Designing an antibody Fv against a VapC family toxin

The target was a VapC family toxin from a type II toxin-antitoxin system of Alphaproteobacteria.

Target sequence: MLLLDTCAVIWIAHGDPIRRPASGALTEPSRPDLAIFVSPMTAWEIAMLAAKNRISLSLNPEIWFDRFCALPGVTLARMPPSVLVASCSLPGSPPADPVDRILAATARAFGYTLVTRDRRLLDYGAEGHVRAMEC

Starting Fv: VH: EVQLQQSGAELVKPGASVKLSCTSSGFSYVMDALQWVKQRPEEGLEWIGRINLYLLMPKYDPKFQGKATITVDTSSNTAYLQLNSLTSEDTALYYCTRTLYRGNLLLHYWGQGTLVTVSA VL: DIQMTQSPASLSASVGETVTITCRASGNINKYLSWFQQKQGKSPQLLVYSASNLADGVPSRFSGSGSGTQYSLKINSLQPEDFGTYYCQHHFLGSSTFGGGTKLEIK

Modelled complex:
Amino acid sequence: MLLLDTCAVIWIAHGDPIRRPASGALTEPSRPDLAIFVSPMTAWEIAMLAAKNRISLSLNPEIWFDRFCALPGVTLARMPPSVLVASCSLPGSPPADPVDRILAATARAFGYTLVTRDRRLLDYGAEGHVRAMEC
Amino acid sequence: EVQLQQSGAELVKPGASVKLSCTSSGFSYVMDALQWVKQRPEEGLEWIGRINLYLLMPKYDPKFQGKATITVDTSSNTAYLQLNSLTSEDTALYYCTRTLYRGNLLLHYWGQGTLVTVSA
Amino acid sequence: DIQMTQSPASLSASVGETVTITCRASGNINKYLSWFQQKQGKSPQLLVYSASNLADGVPSRFSGSGSGTQYSLKINSLQPEDFGTYYCQHHFLGSSTFGGGTKLEIK
């Protein structure tokens, strides 16, 4: 079960090529071993990036994010208060960025593998505190 | 088999705008992307930008930011390239290309190209 | 932004020879690189994607290789239909750039 970071979502949305297994999950959604999750924090990050003109959306950000989550094999991950609290006390050398910490805490809590190109999340994964893979 | 049909040649004056079209079979796959590529006479290929055909999120090469706008009309399965403030440097053949996945296989299709000539 | 340096700019070879075309990226592109062939007066055609995967219908005498910043297209046993212009293109971190092209001419 995979958890996409916000950058991975943006690259998919731009039509950038991504590696398996994430590309397989989006093209062959009947494979339950390839289930994809996205965080509610990604909606916030996408809206902020659009407001700052760092990305361009043809749709309202809320409608856009709902459309992404409606893709076959994509599920909105839960974000209970316990995950948010855990993000503040992650073991090892966690990333400083609050969203990266929440994503790591989400992946740890629900047994997801982070899919990212962010070196800081990949380095944290190499410490063994969360599963991470490069897309 | 996907076929890309581009609009006809354009002869336009400097300072004007032009809107090119590219029509294809359906925009229903999440990994489907449509790209626009410029080729000036006797020159190489330049990437203008790309749009995901389901999520409708365009991305541009920085040198075309503000020059080019890529849009899609899903009801007619047509993508558009609008070029603003035309100069002689914009005289070129413009291709649309479509990328889609079928399983793990990447498929890549090219339109026939649309010639834009900018002349006073 | 990542720049692509494609070499050589032109190449002459005889039928039956083996040729190699290279592209160097200014930064790591993690094998997000495609190769295209364009014959005179025609649209480009995809040959290789993801650095080493042959596109559907492409003869096995074509092969792509490379990683990091260095990538190559090799054409074994050159055939008359192989001459034309070849381009690399990267697709990494939301940007894309074509190499400058290599014109392959038959001696």

The site combined helices and loops. Target I12, A13 and H14 ended a helix that ran into a loop carrying G15, D16, P17 and I18. Alongside lay a largely hydrophobic surface formed by target I55, L57, L59, W64, F68 and L71, together with the long side chain of R67.

Every structure and binding effect described here is a computational prediction, not a measurement. Binder residues are marked heavy or light, and numbering runs sequentially along each chain.

1. Heavy N52→R + light F92→L: likely a poorer binder than the starting design. Heavy N52 had hydrogen-bonded to the backbone of target I12 and rested against A13, while light F92 only grazed target R117. The mutant could not be placed reliably. A long arginine may fit badly where a short amide reached the backbone, but the two mutations were not separated.

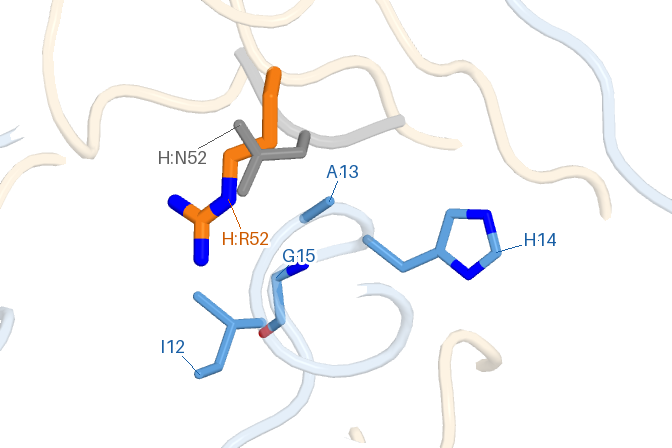
Heavy N52→R near target I12, A13, H14 and G15, with the old side chain gray, the new one orange and target residues blue. Here and below, any dashes link polar atoms that lie close in one sampled model; the text counts only contacts that most of the models share.

2. With heavy L55→Q, predicted association was disfavored relative to the starting design. This CDR-H2 leucine had nestled against target A13, W64 and F68, with a hydrogen bond from its backbone to W64. No dependable binding mode emerged for glutamine, probably because burying a polar amide among those greasy side chains is costly.

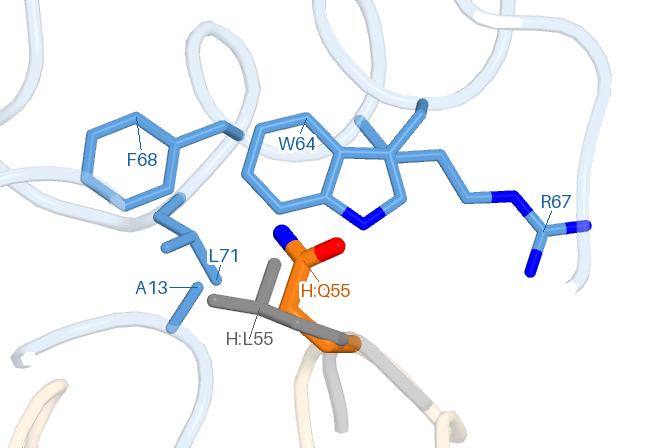
Heavy L55→Q among target A13, W64, R67, F68 and L71.

3. Swapping in heavy Y54→R gave a weaker predicted binder than the start. The tyrosine had lain against target R67 and L71, and the mutant's position on the target was uncertain. Arginine presumably gave up a flat packing surface while bringing a positive charge next to target R67.

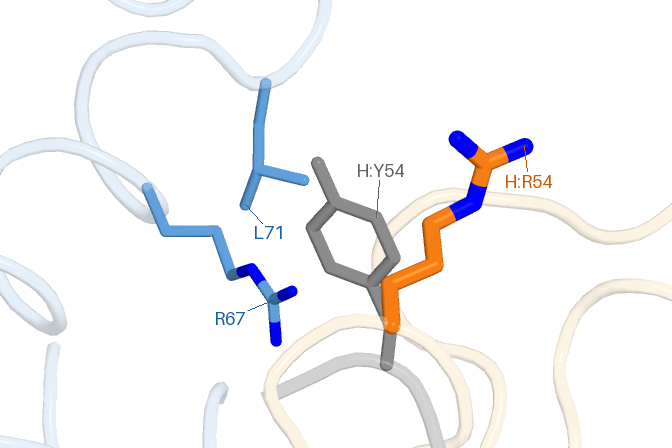
Heavy Y54→R beside target R67 and L71.

4. Heavy Y54→F + light L93→S: likely a worse binder than the start. Phenylalanine kept the ring that had met target R67 and L71, whereas serine removed most of the CDR-L3 side chain that had touched target W11. The light mutation was chemically the bigger change, but without a trustworthy complex, this candidate could not show which was responsible.

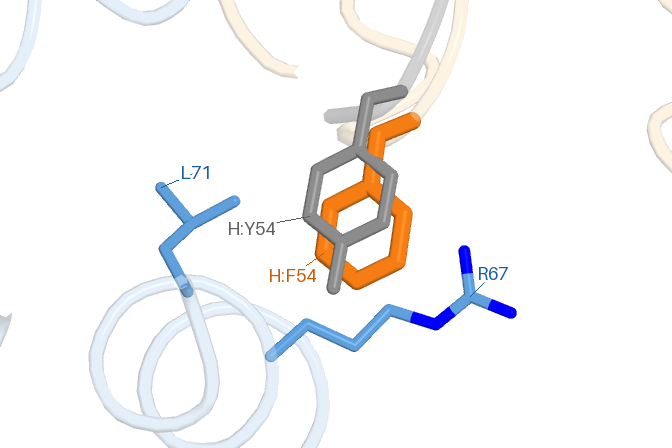
Heavy Y54→F beside target R67 and L71.

5. For heavy M57→T + heavy P58→G + light G94→A, computed association was less favorable than at the start. Heavy M57 had stretched across target A13, H14, I55, L57 and W64. Heavy P58 had brushed target H14, and the light G94 backbone had hydrogen-bonded to target D16. The new contacts could not be established. Threonine's shorter reach, a looser CDR-H2 or alanine's extra methyl could each have contributed.

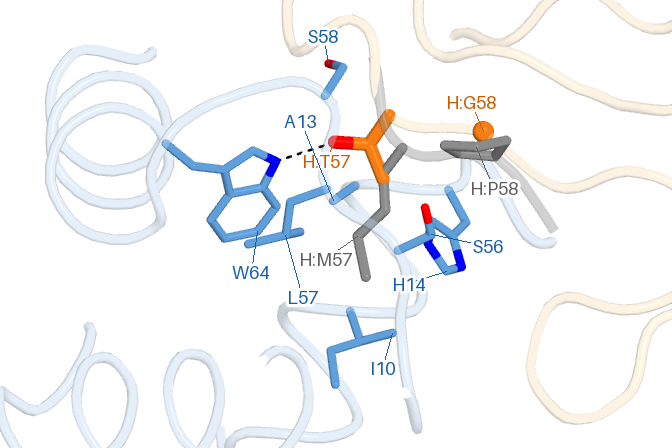
Heavy M57→T + heavy P58→G near target A13, H14, L57, S58 and W64.

6. With heavy K59→Y swapped in, the Fv was expected to bind more weakly than the start, which remained the best design so far. The lysine had leaned on target H14, and the mutant found no convincing placement. A flexible, positive side chain may suit this spot, near acidic target D16, better than a bulky ring.

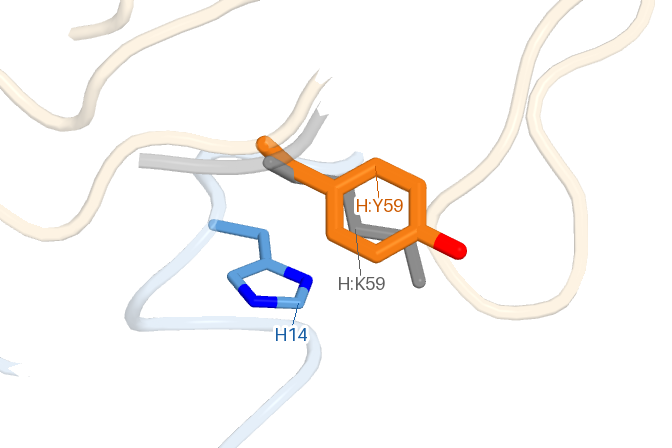
Heavy K59→Y next to target H14.

7. Heavy M31→N + heavy A33→F + heavy R102→K: likely a better binder than the start, and all three were carried forward. In CDR-H1, heavy A33 had reached only target G15, but phenylalanine covered A13, H14 and G15. Heavy N31 gave up methionine's packing with target I18, L26 and T27, and merely skimmed I12 and L71. Neither residue at heavy 102 held a steady contact.

The Fv shifted, so that heavy N52 hydrogen-bonded to the target A13 backbone and heavy L56 met target L59. Heavy V30 left target L26 and L71, and heavy R50 lost its packing against target H14. A ring lying over the exposed backbone around a glycine is a plausible source of the gain, though no mutation was isolated.

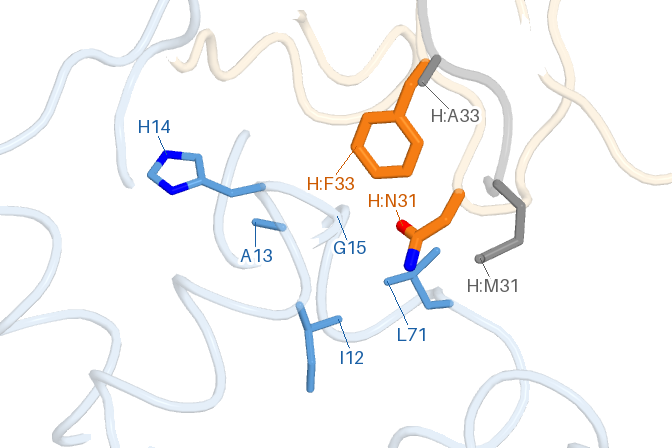
Heavy M31→N + heavy A33→F near target I12, A13, H14, G15 and L71, with the old binder laid onto the new pose.

8. For heavy F33→S + light F92→Y, predicted association was disfavored relative to candidate 7, the best design so far. Serine kept only faint contact with target H14 and G15, while light 92 moved from target P17 to R117. The Fv shifted, bringing heavy V30 to target L71, heavy Y101 to target P17 and light L93 to target R117. These additions apparently did not make up for the lost ring.

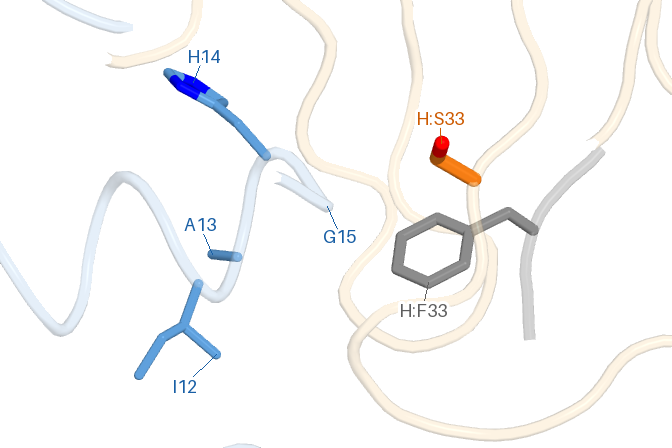
Heavy F33→S near target I12, A13, H14 and G15.

9. Swapping in heavy V30→G + heavy Y54→F gave a stronger predicted binder than candidate 7, and both were kept. Heavy V30 had no lasting contact by then, and glycine just brushed target L71. Heavy F54 lost tyrosine's hydrogen bond to the target R67 backbone, but retained its own backbone bond to R67 and its packing with R67 and L71. The contacts did not explain the gain. The hydroxyl did look dispensable, which cast suspicion on light L93→S in candidate 4, although the backgrounds differed.

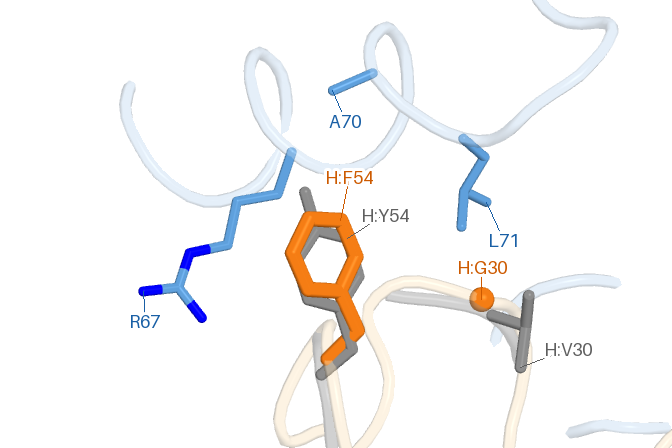
Heavy V30→G + heavy Y54→F near target R67, A70 and L71.

10. Heavy G103→R + light G94→H: likely on par with candidate 9, so neither was kept. Histidine turned a glancing contact with target D16 into a hydrogen bond, and heavy N31 settled against target L71. In CDR-H3, glycine had grazed target T27, while arginine found no steady partner. The new bond may only have repaid the cost of displacing water.

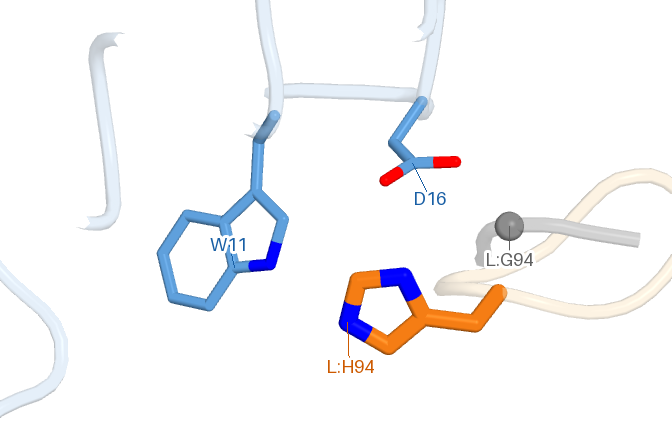
Light G94→H near target W11 and D16.

11. With heavy Y29→N + heavy L55→S, computed association was strongly disfavored relative to candidate 9. Heavy L55 had sat against target A13, W64, R67 and F68, whereas heavy Y29 had no consistent target contact. No reliable complex emerged. As in candidate 2, a polar replacement probably forfeited the leucine's hydrophobic packing, though losing the tyrosine might also have unsettled CDR-H1.

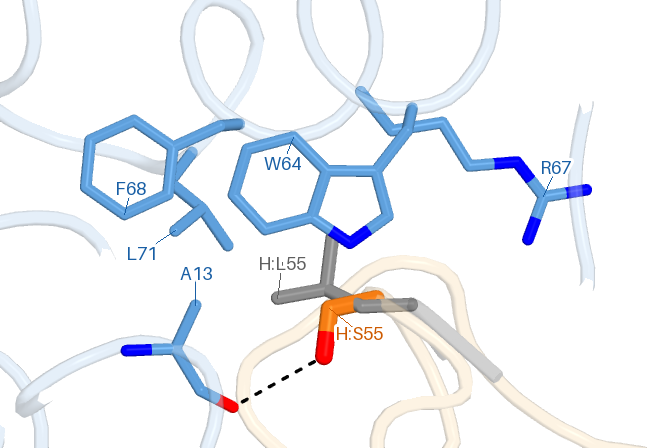
Heavy L55→S among target A13, W64, R67, F68 and L71.

12. Swapping in light F92→Y left predicted binding about level with candidate 9, and it was not kept. Either ring only skimmed target P17, so the hydroxyl seemed to matter little. This suggested that heavy F33→S had caused the loss in candidate 8, albeit on an earlier background.

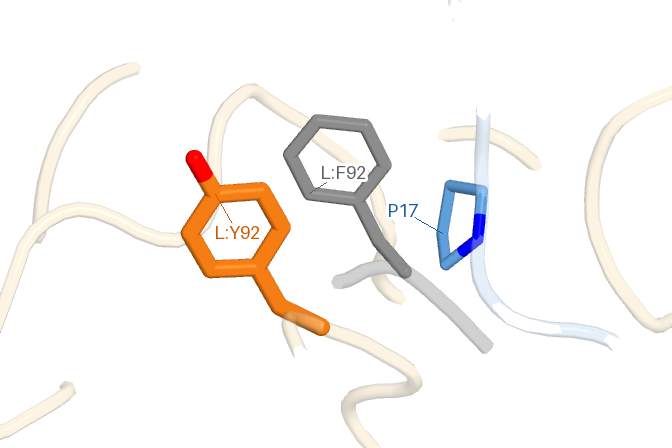
Light F92→Y beside target P17.

13. Light S95→P: likely a better binder than candidate 9, and it was kept. Neither residue made steady contact with the target. Elsewhere, heavy Y101 gained packing with target I12 and D16, plus a hydrogen bond to the D16 backbone. Proline restricts backbone motion, so it may have stiffened CDR-L3 and indirectly positioned the neighboring CDR-H3.

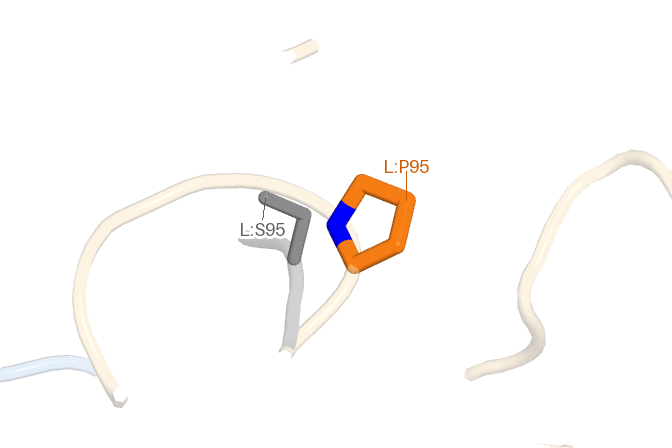
Light S95→P, with the old binder laid onto the new pose and no target residue close enough to draw.

14. For heavy N52→V + light Y32→D + light L93→Y, predicted association was far less favorable than for candidate 13, the best design so far. Heavy N52 had bonded to the target A13 backbone, light Y32 had rested on target P17, and light L93 on target D16. The mutant's placement was unresolved. Valine cannot make that side-chain hydrogen bond, aspartate replaced a ring with negative charge near target D16, and tyrosine added bulk. Any of these could have hurt.

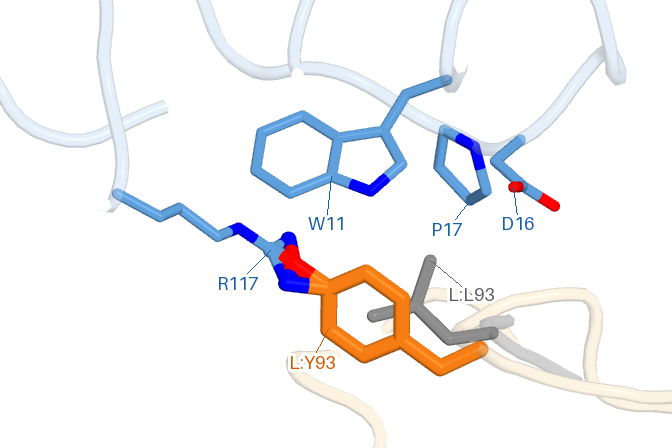
Light L93→Y near target W11, D16, P17 and R117.

The best design overall was candidate 13, carrying heavy V30→G + M31→N + A33→F + Y54→F + R102→K and light S95→P. It was predicted to bind far better than the start, with a confidently modelled interface.

Final Fv: VH: EVQLQQSGAELVKPGASVKLSCTSSGFSYGNDFLQWVKQRPEEGLEWIGRINLFLLMPKYDPKFQGKATITVDTSSNTAYLQLNSLTSEDTALYYCTRTLYKGNLLLHYWGQGTLVTVSA VL: DIQMTQSPASLSASVGETVTITCRASGNINKYLSWFQQKQGKSPQLLVYSASNLADGVPSRFSGSGSGTQYSLKINSLQPEDFGTYYCQHHFLGPSTFGGGTKLEIK

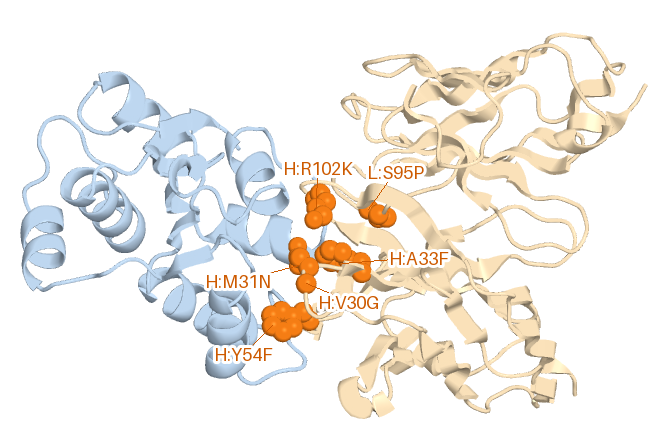
The whole final complex, with the target pale blue, the binder pale orange and side chains that differ from the start as orange spheres.

The predictions favored a hydrophobic CDR-H2. That meant an aromatic ring at heavy 54 against target R67 and L71, leucine at heavy 55 against target A13, W64 and F68, and probably a long nonpolar side chain at heavy 57 reaching target I55, L57 and W64.

At the helix end, they favored phenylalanine at heavy 33, with heavy N31, N52 and R50 hydrogen-bonding to the backbone of target I12, A13 and H14, respectively. Heavy R50 and K59 formed salt bridges with target D16, which heavy Y101 and light L93 also touched, and light Y32 and F92 offered rings to target P17. Proline at light 95 was favored without a steady contact of its own.

They argued against polar residues at heavy 55, arginine at heavy 54 and tyrosine at heavy 59. Shrinking heavy F33 or replacing heavy N52, heavy M57, light Y32 or light L93 also looked risky, although that evidence came only from combined mutations.